Q: A tyrosine lies next to an arginine on one strand of the target, a C-type lysozyme inhibitor domain-containing protein from Alphaproteobacteria. The target reads: MRTPEIRSLFQNALLLAAASYLLAGCDELTRFTQERYECGNNPNGLVEIDFREFKKGSEAAVTFTDETIKMPIIESSDERFTLASQGLIVRVDRGSGTIRLTRGTSYRNVKCKKSKFRM

The starting binder is a nanobody, and both chains are numbered sequentially: EVQLLESGGGLVQAGDSLRLSCAASGRTSDIFPMGWFRQAPGKEREFVAAINWIDGSTYYADSVKGRFTISRDNAKNTVYLQMNSLKPEDTAIYYCAAGDPFYDGSLLSPKNYQYWGQGTQVTVSS

Backbone model:
């Protein structure tokens, strides 16, 4: 009577601790793997920027009113993405959703709405 | 706000060099579009040089190309204008300017710069 009940209580406590650890581990392994910036009507014609990968050297999809182009990420941090291709530079402020476009001496800004997605 | 302080002006002879400095203070985390302008007595303020704050590309007025060099030290929030082979026609008050990166604009246009230094006099005697 004494020994079997005590062992069962210890086994249940161990299983509860293991389950708690696994749940905490699963929460910590969940990551955002996609980040999208949706831009409303604006005079600069930027519609959307879609990041499927975040590392330097990966490409993001940049959608204008009449085309989508893939641009390499040349800077990636918690605060910013910078994209550059053929004289166009796109700087994304990840906190505000402000997108800065530069080409030559001209610079433009578009405010966009950020969305995050998990996989 | 942003405050700009120019230094390095003076009186020199034709053919001499000067280095102007412009220290920016105030807001700490933004890097701004910055440039140099100049104004001679009785003339309108004119573009001299600018540097793009994102890719560091540089732009110059035709009258100074090959003689002047703009550069930036982001760690010090400071922009420089190295002026070589100075001519009497370069005599002017030189102004440092910074634009608000949240506005649309052009690096060449003084109206697209919201912050201006007090100016530093450069006088080139023949």
């Amino acid at each position: 009577m004494r020994t079997p009940e005590i062992r069962s209580l210890f086994q249940n406590a161990l299983l509860l601790a293991a389950a708690s650890y696994l749940l905490a581990g699963c929460d910590e392994l969940t990551r955002f793997t996609q980040e999208r910036y949706e831009c409303g009507n604006n005079p600069n014609g930027l519609v959307e920027i879609d990041f499927r990968e975040f590392k330097k050297g990966s490409e993001a999809a940049v959608t204008f009113t009449d085309e989508t182009i893939k641009m390499p990420i040349i800077e990636s941090s918690d605060e910013r993405f910078t994209l550059a291709s053929q004289g166009l530079i796109v700087r994304v402020d990840r906190g505000s959703g402000t997108i800065r476009l530069t080409r030559g001496t001209s610079y433009r800004n578009v405010k966009c709405k950020k969305s995050k997605f998990r996989m | 706000e942003v405050q700009l302080l120019e230094s390095g002006g003076g009186l020199v002879q034709a053919g001499d060099s000067l280095r102007l400095s412009c220290a920016a203070s105030g807001r700490t985390s933004d890097i701004f579009p910055m440039g140099w302008f100049r104004q001679a007595p009785g003339k309108e303020r004119e573009f001299v040089a600018a540097i793009n704050w994102i890719d560091g590309s540089t732009y110059y007025a035709d009258s100074v190309k090959g003689r002047f060099t703009i550069s930036r030290d982001n760690a010090k929030n400071t922009v420089y204008l190295q002026m070589n082979s100075l001519k009497p026609e370069d005599t002017a008050i030189y102004y440092c300017a910074a634009g608000d990166p949240f506005y649309d604009g052009s690096l060449l246009s003084p109206k697209n710069y919201q912050y201006w230094g007090q100016g530093t006099q450069v006088t080139v005697s023949s």

How do they meet?

A: The binder's CDR3 runs along that tyrosine, target Y107, and its neighbors, while CDR2 reaches target I89 and R91. All structures and binding outcomes here are model predictions, not measurements.

Q: What does Y103S/L108H do in CDR3? Y103 hydrogen-bonds through its backbone to target N109, and L108 rests against target T105.

A: The design is a far poorer predicted binder, with no reliable pose. Losing hydrophobic bulk may destabilize the loop, but neither change can be blamed alone.

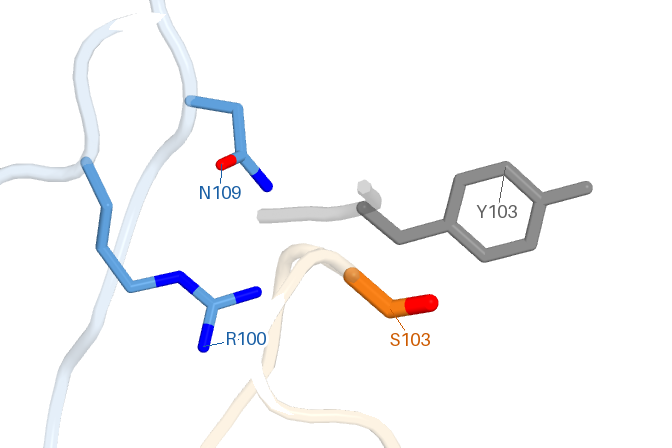
Y103S near target R100 and N109, with the old side chain gray, the new one orange and target residues blue. The close-ups each come from a single predicted structure, whose polar contacts are dashed; the text goes by what most predictions agree on, which may be fewer bonds.

Q: And P101K? This CDR3 proline's backbone bonds to target R100 and N109.

A: A large predicted loss, and the model cannot place the binder confidently. In this setting, lysine may loosen the loop or add unwelcome positive charge near the target's arginines.

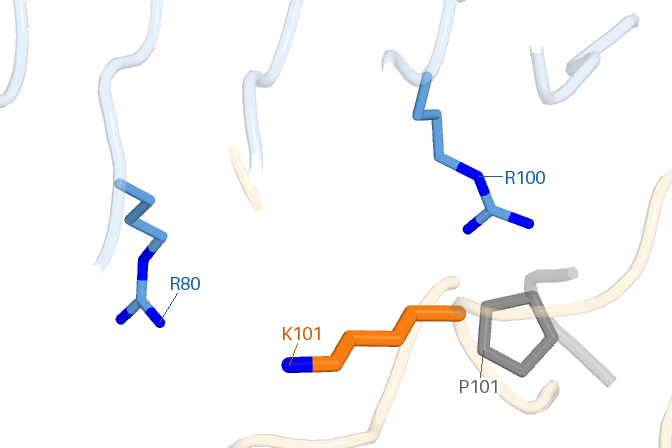
P101K with target R80 and R100.

Q: Next door, F102 leans on target T98. What about F102N?

A: It is predicted to be neutral. Asparagine hydrogen-bonds to target R100 and, through its backbone, to N109, perhaps offsetting the lost packing. The starting design stays the current lead.

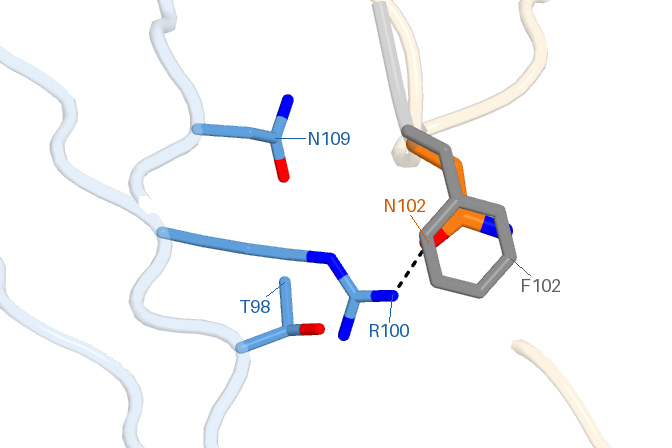
F102N with target T98, R100 and N109.

Q: In CDR2, I54 contacts target I89 and R91, while Y59 covers target G104 and T105 and bonds to the G104 backbone. How does I54D/Y59F fare?

A: The calculation favors it, and it becomes the current lead. D54 forms a salt bridge with target R100, and F59 keeps the packing without the hydrogen bond. In CDR1, F32 now meets target R100 and Y107, and P33 also meets Y107, which binder W53 leaves. Charge pairing plausibly helps, though neither change is isolated.

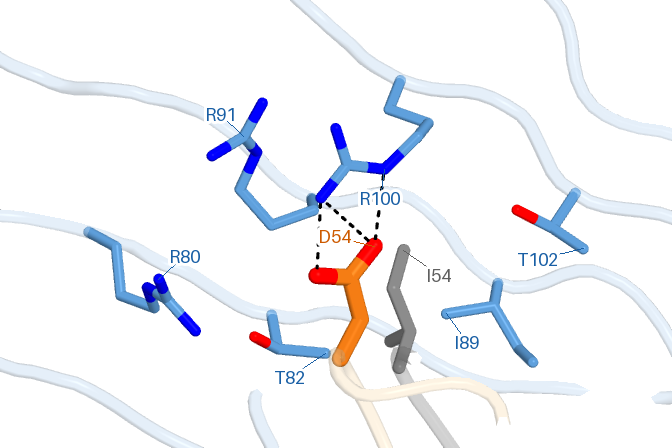
I54D among target R80, T82, I89, R91, R100 and T102.

Q: On this lead, P101 has a backbone bond to target N109, and F102 only grazes it. What comes of P101K/F102N?

A: A predicted gain, and both changes carry forward. Their contacts stay the same, while binder G105 gains a backbone bond to target R108. Lysine was disfavored earlier, so its effect seems to depend on context, perhaps the new D54 or N102.

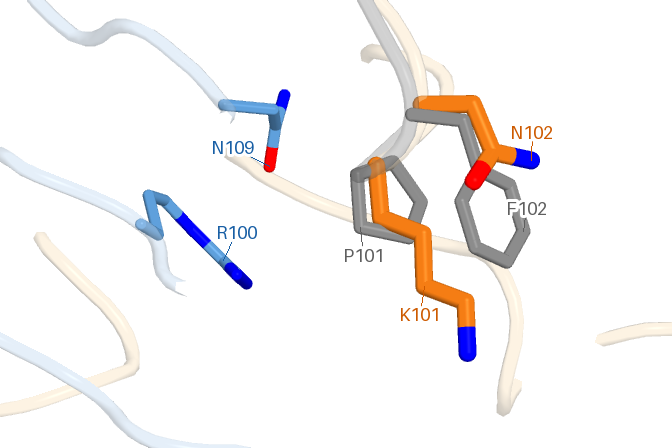
P101K/F102N with target R100 and N109.

Q: Then N102F/N112D, in CDR3? N102 skims target N109, and the N112 backbone bonds to target Y107.

A: Predicted binding is essentially unchanged, so the current lead stands. Both contacts persist, suggesting that neither side chain is critical.

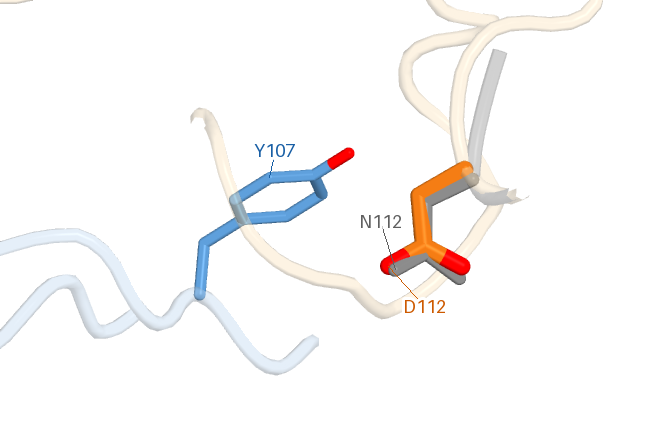
N112D beside target Y107.

Q: D55 in CDR2 sits against target I89. G105 in CDR3 pairs backbones with target Y107 and bonds to R108. What about D55W/G105I?

A: It is much less likely to bind, by the model, and has no dependable pose. Either larger side chain could crowd the interface.

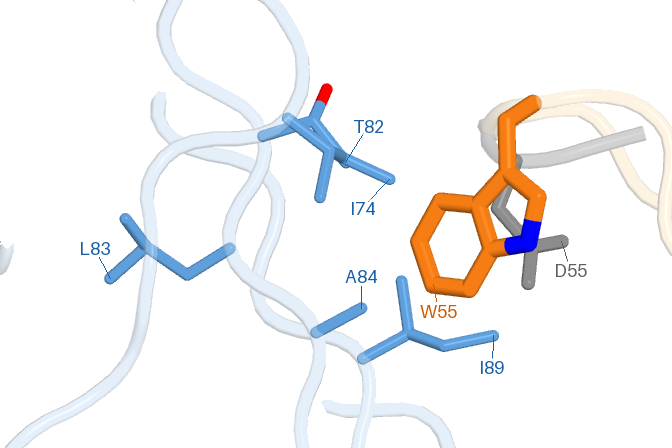
D55W, laid onto the earlier pose, with target I74, T82, L83, A84 and I89.

Q: And G105E alone, at that same contact with target Y107 and R108?

A: The calculation strongly disfavors it, again without a trustworthy pose. Despite the nearby arginine, close backbone pairing probably requires glycine's small size or flexibility.

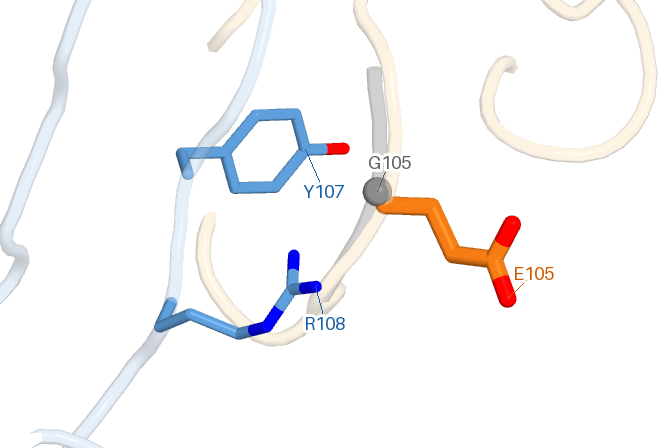
G105E beside target Y107 and R108.

Q: F32 in CDR1 lies against target R100 and Y107. What does F32E bring?

A: A large predicted loss. Glutamate makes salt bridges with target R80, R91 and R100, but binder K101 and D104 lose their bonds to target N109, and D104 leaves R108. Charge pairing apparently cannot replace the ring's packing.

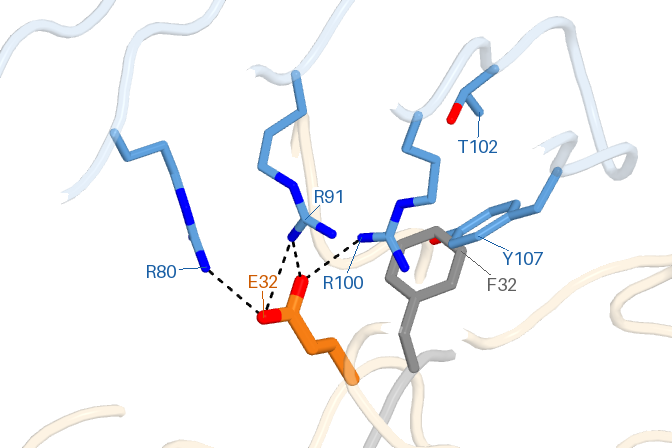
F32E among target R80, R91, R100, T102 and Y107.

Q: What of F32L/N112E, changing that ring and the residue whose backbone bonds to target Y107?

A: This is a poorer predicted binder. L32 reaches target Y107 but not R100, and E112 hardly meets Y107. Binder D55 loses target I89, and D104 its bond to N109. Leucine may be a poor substitute for a flat ring, though either change could contribute.

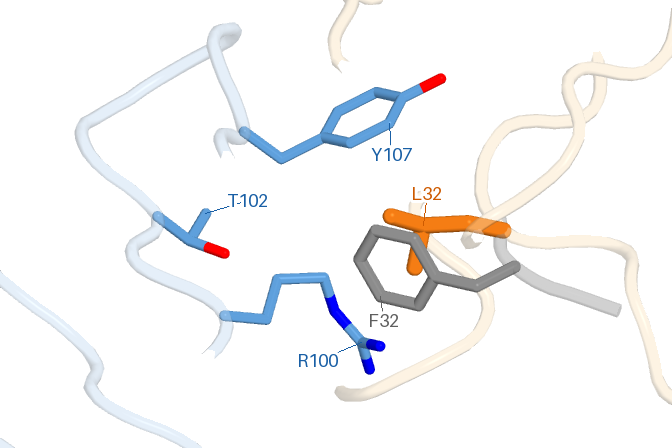
F32L with target R100, T102 and Y107.

Q: W53 in CDR2 has no consistent target contact in the current lead. How about W53D?

A: It is predicted to be beneficial and joins the current lead. D53 only brushes target R80, but binder D54 gains a backbone bond to that arginine. Replacing an idle ring with negative charge may suit this basic patch.

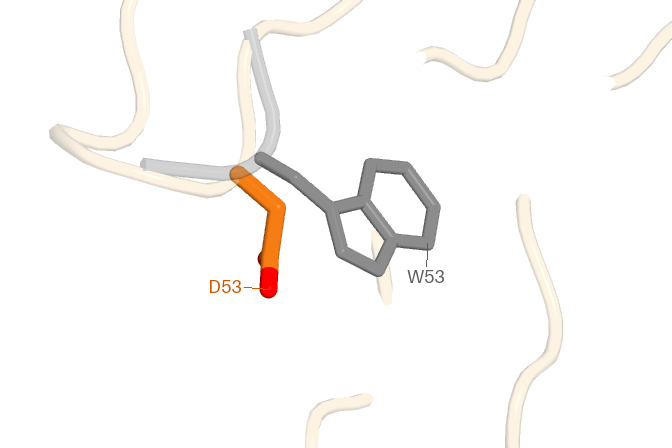
W53D, with no target residue close enough to draw.

Q: Now F32L by itself, where the ring still contacts target R100 and Y107?

A: The design is far less likely to bind, by the model. L32 makes no lasting contact, binder P33 loses target Y107, and D54 loses target R80, although D53 gains salt bridges with target R91 and R100. The ring seems to seat CDR1.

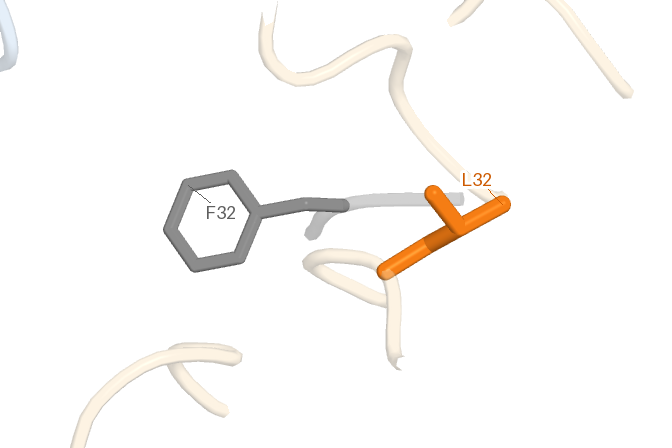
F32L, with the old binder laid onto the new pose and no target residue close enough to draw.

Q: N52 in CDR2 lightly touches target I89 and T102; binder S106 in CDR3 grazes target T105, S106 and Y107. What does N52D/S106V do?

A: It is predicted to be strongly deleterious. D52 remains marginal, V106 packs against target T105, and binder D54 loses its bond to target R80. These small shifts do not readily explain the size of the loss.

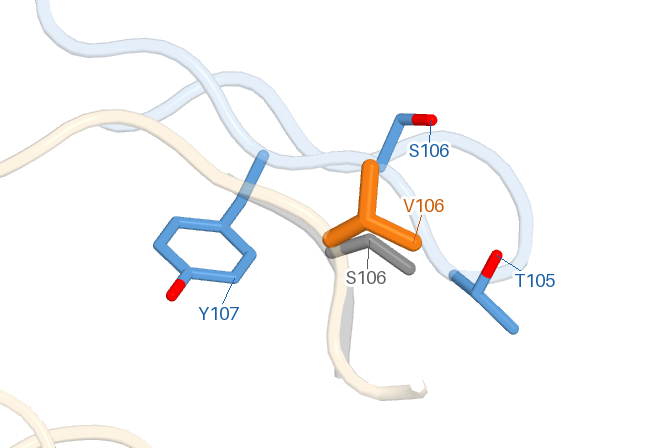
Binder S106V with target T105, S106 and Y107.

Q: And N52S, at the same light contact with target I89 and T102?

A: The calculation heavily disfavors it. Serine bonds to target Y107 and binder D53 gains salt bridges, but F32 loses both its target partners and D54 loses target R80. Asparagine may hold the neighboring loops in position.

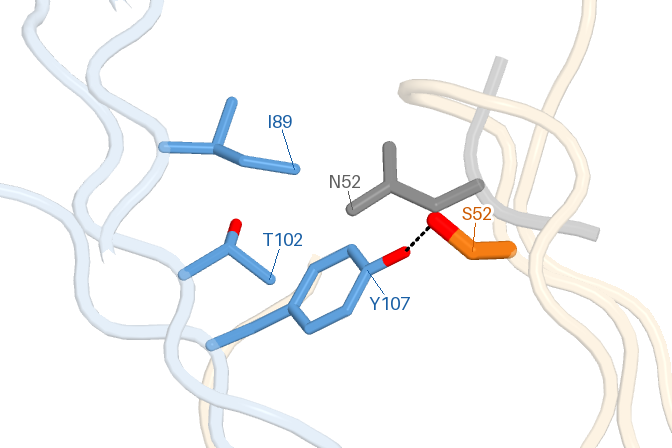
N52S with target I89, T102 and Y107.

Q: D54 bonds to target R80 and forms salt bridges with R91 and R100, while N102 skims target N109. What about D54Y/N102P?

A: A much poorer predicted binder results. Y54 contacts target T82, I89 and R91 but has no charge to pair. P102 bonds to target N109, yet binder K101, D104 and G105 all lose hydrogen bonds. Lost charge, a distorted CDR3 or both could be responsible.

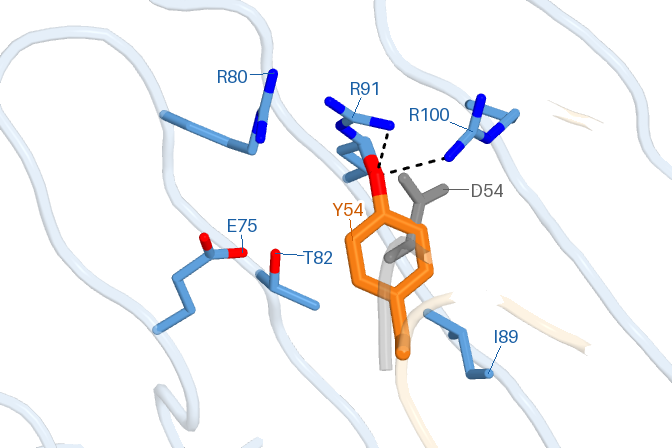
D54Y among target E75, R80, T82, I89, R91 and R100.

Q: L107 in CDR3 pairs backbones with target T105 and packs against T105 and Y107. What does L107F do?

A: It yields a predicted gain and becomes the current lead. Phenylalanine keeps those contacts and reaches target T102, while binder S106 gains a bond to the target T105 backbone. The broader ring probably fills this surface better.

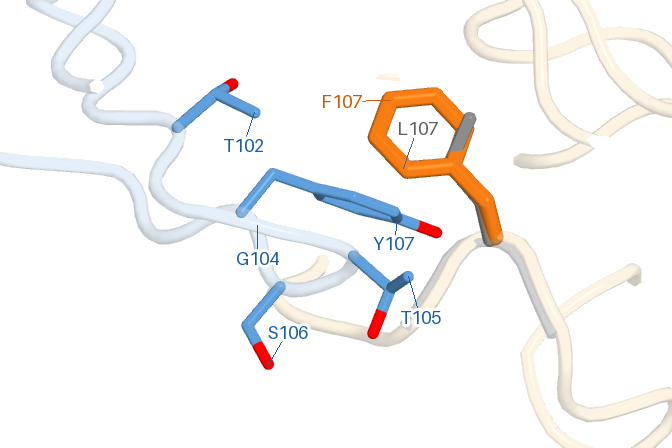
L107F with target T102, G104, T105, S106 and Y107.

Q: Which design is best overall?

A: The one carrying W53D/I54D/Y59F/P101K/F102N/L107F, a far better predicted binder than the start, with a confidently modelled interface: EVQLLESGGGLVQAGDSLRLSCAASGRTSDIFPMGWFRQAPGKEREFVAAINDDDGSTFYADSVKGRFTISRDNAKNTVYLQMNSLKPEDTAIYYCAAGDKNYDGSFLSPKNYQYWGQGTQVTVSS

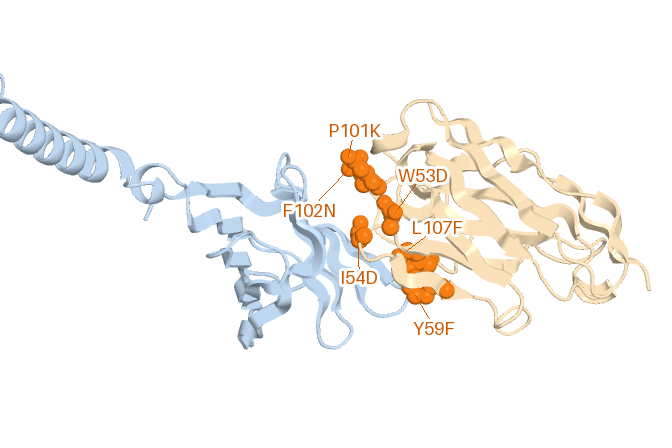
The final complex, with the target pale blue, the binder pale orange and side chains differing from the start as orange spheres.

Q: What does this target want from a binder?

A: The predictions favor aromatic rings at binder positions 32 and 107, both against target Y107, and aspartates at 53 and 54 by target R80, R91 and R100. They favor CDR3 hydrogen bonds along target T105 to N109, with glycine at binder 105. Binder F59 and L108 cover target T105, though neither is tested alone, and position 102 accepts asparagine or phenylalanine. The predictions argue against adding a side chain at 105, replacing N52, or trading the F32 ring for leucine or extra salt bridges.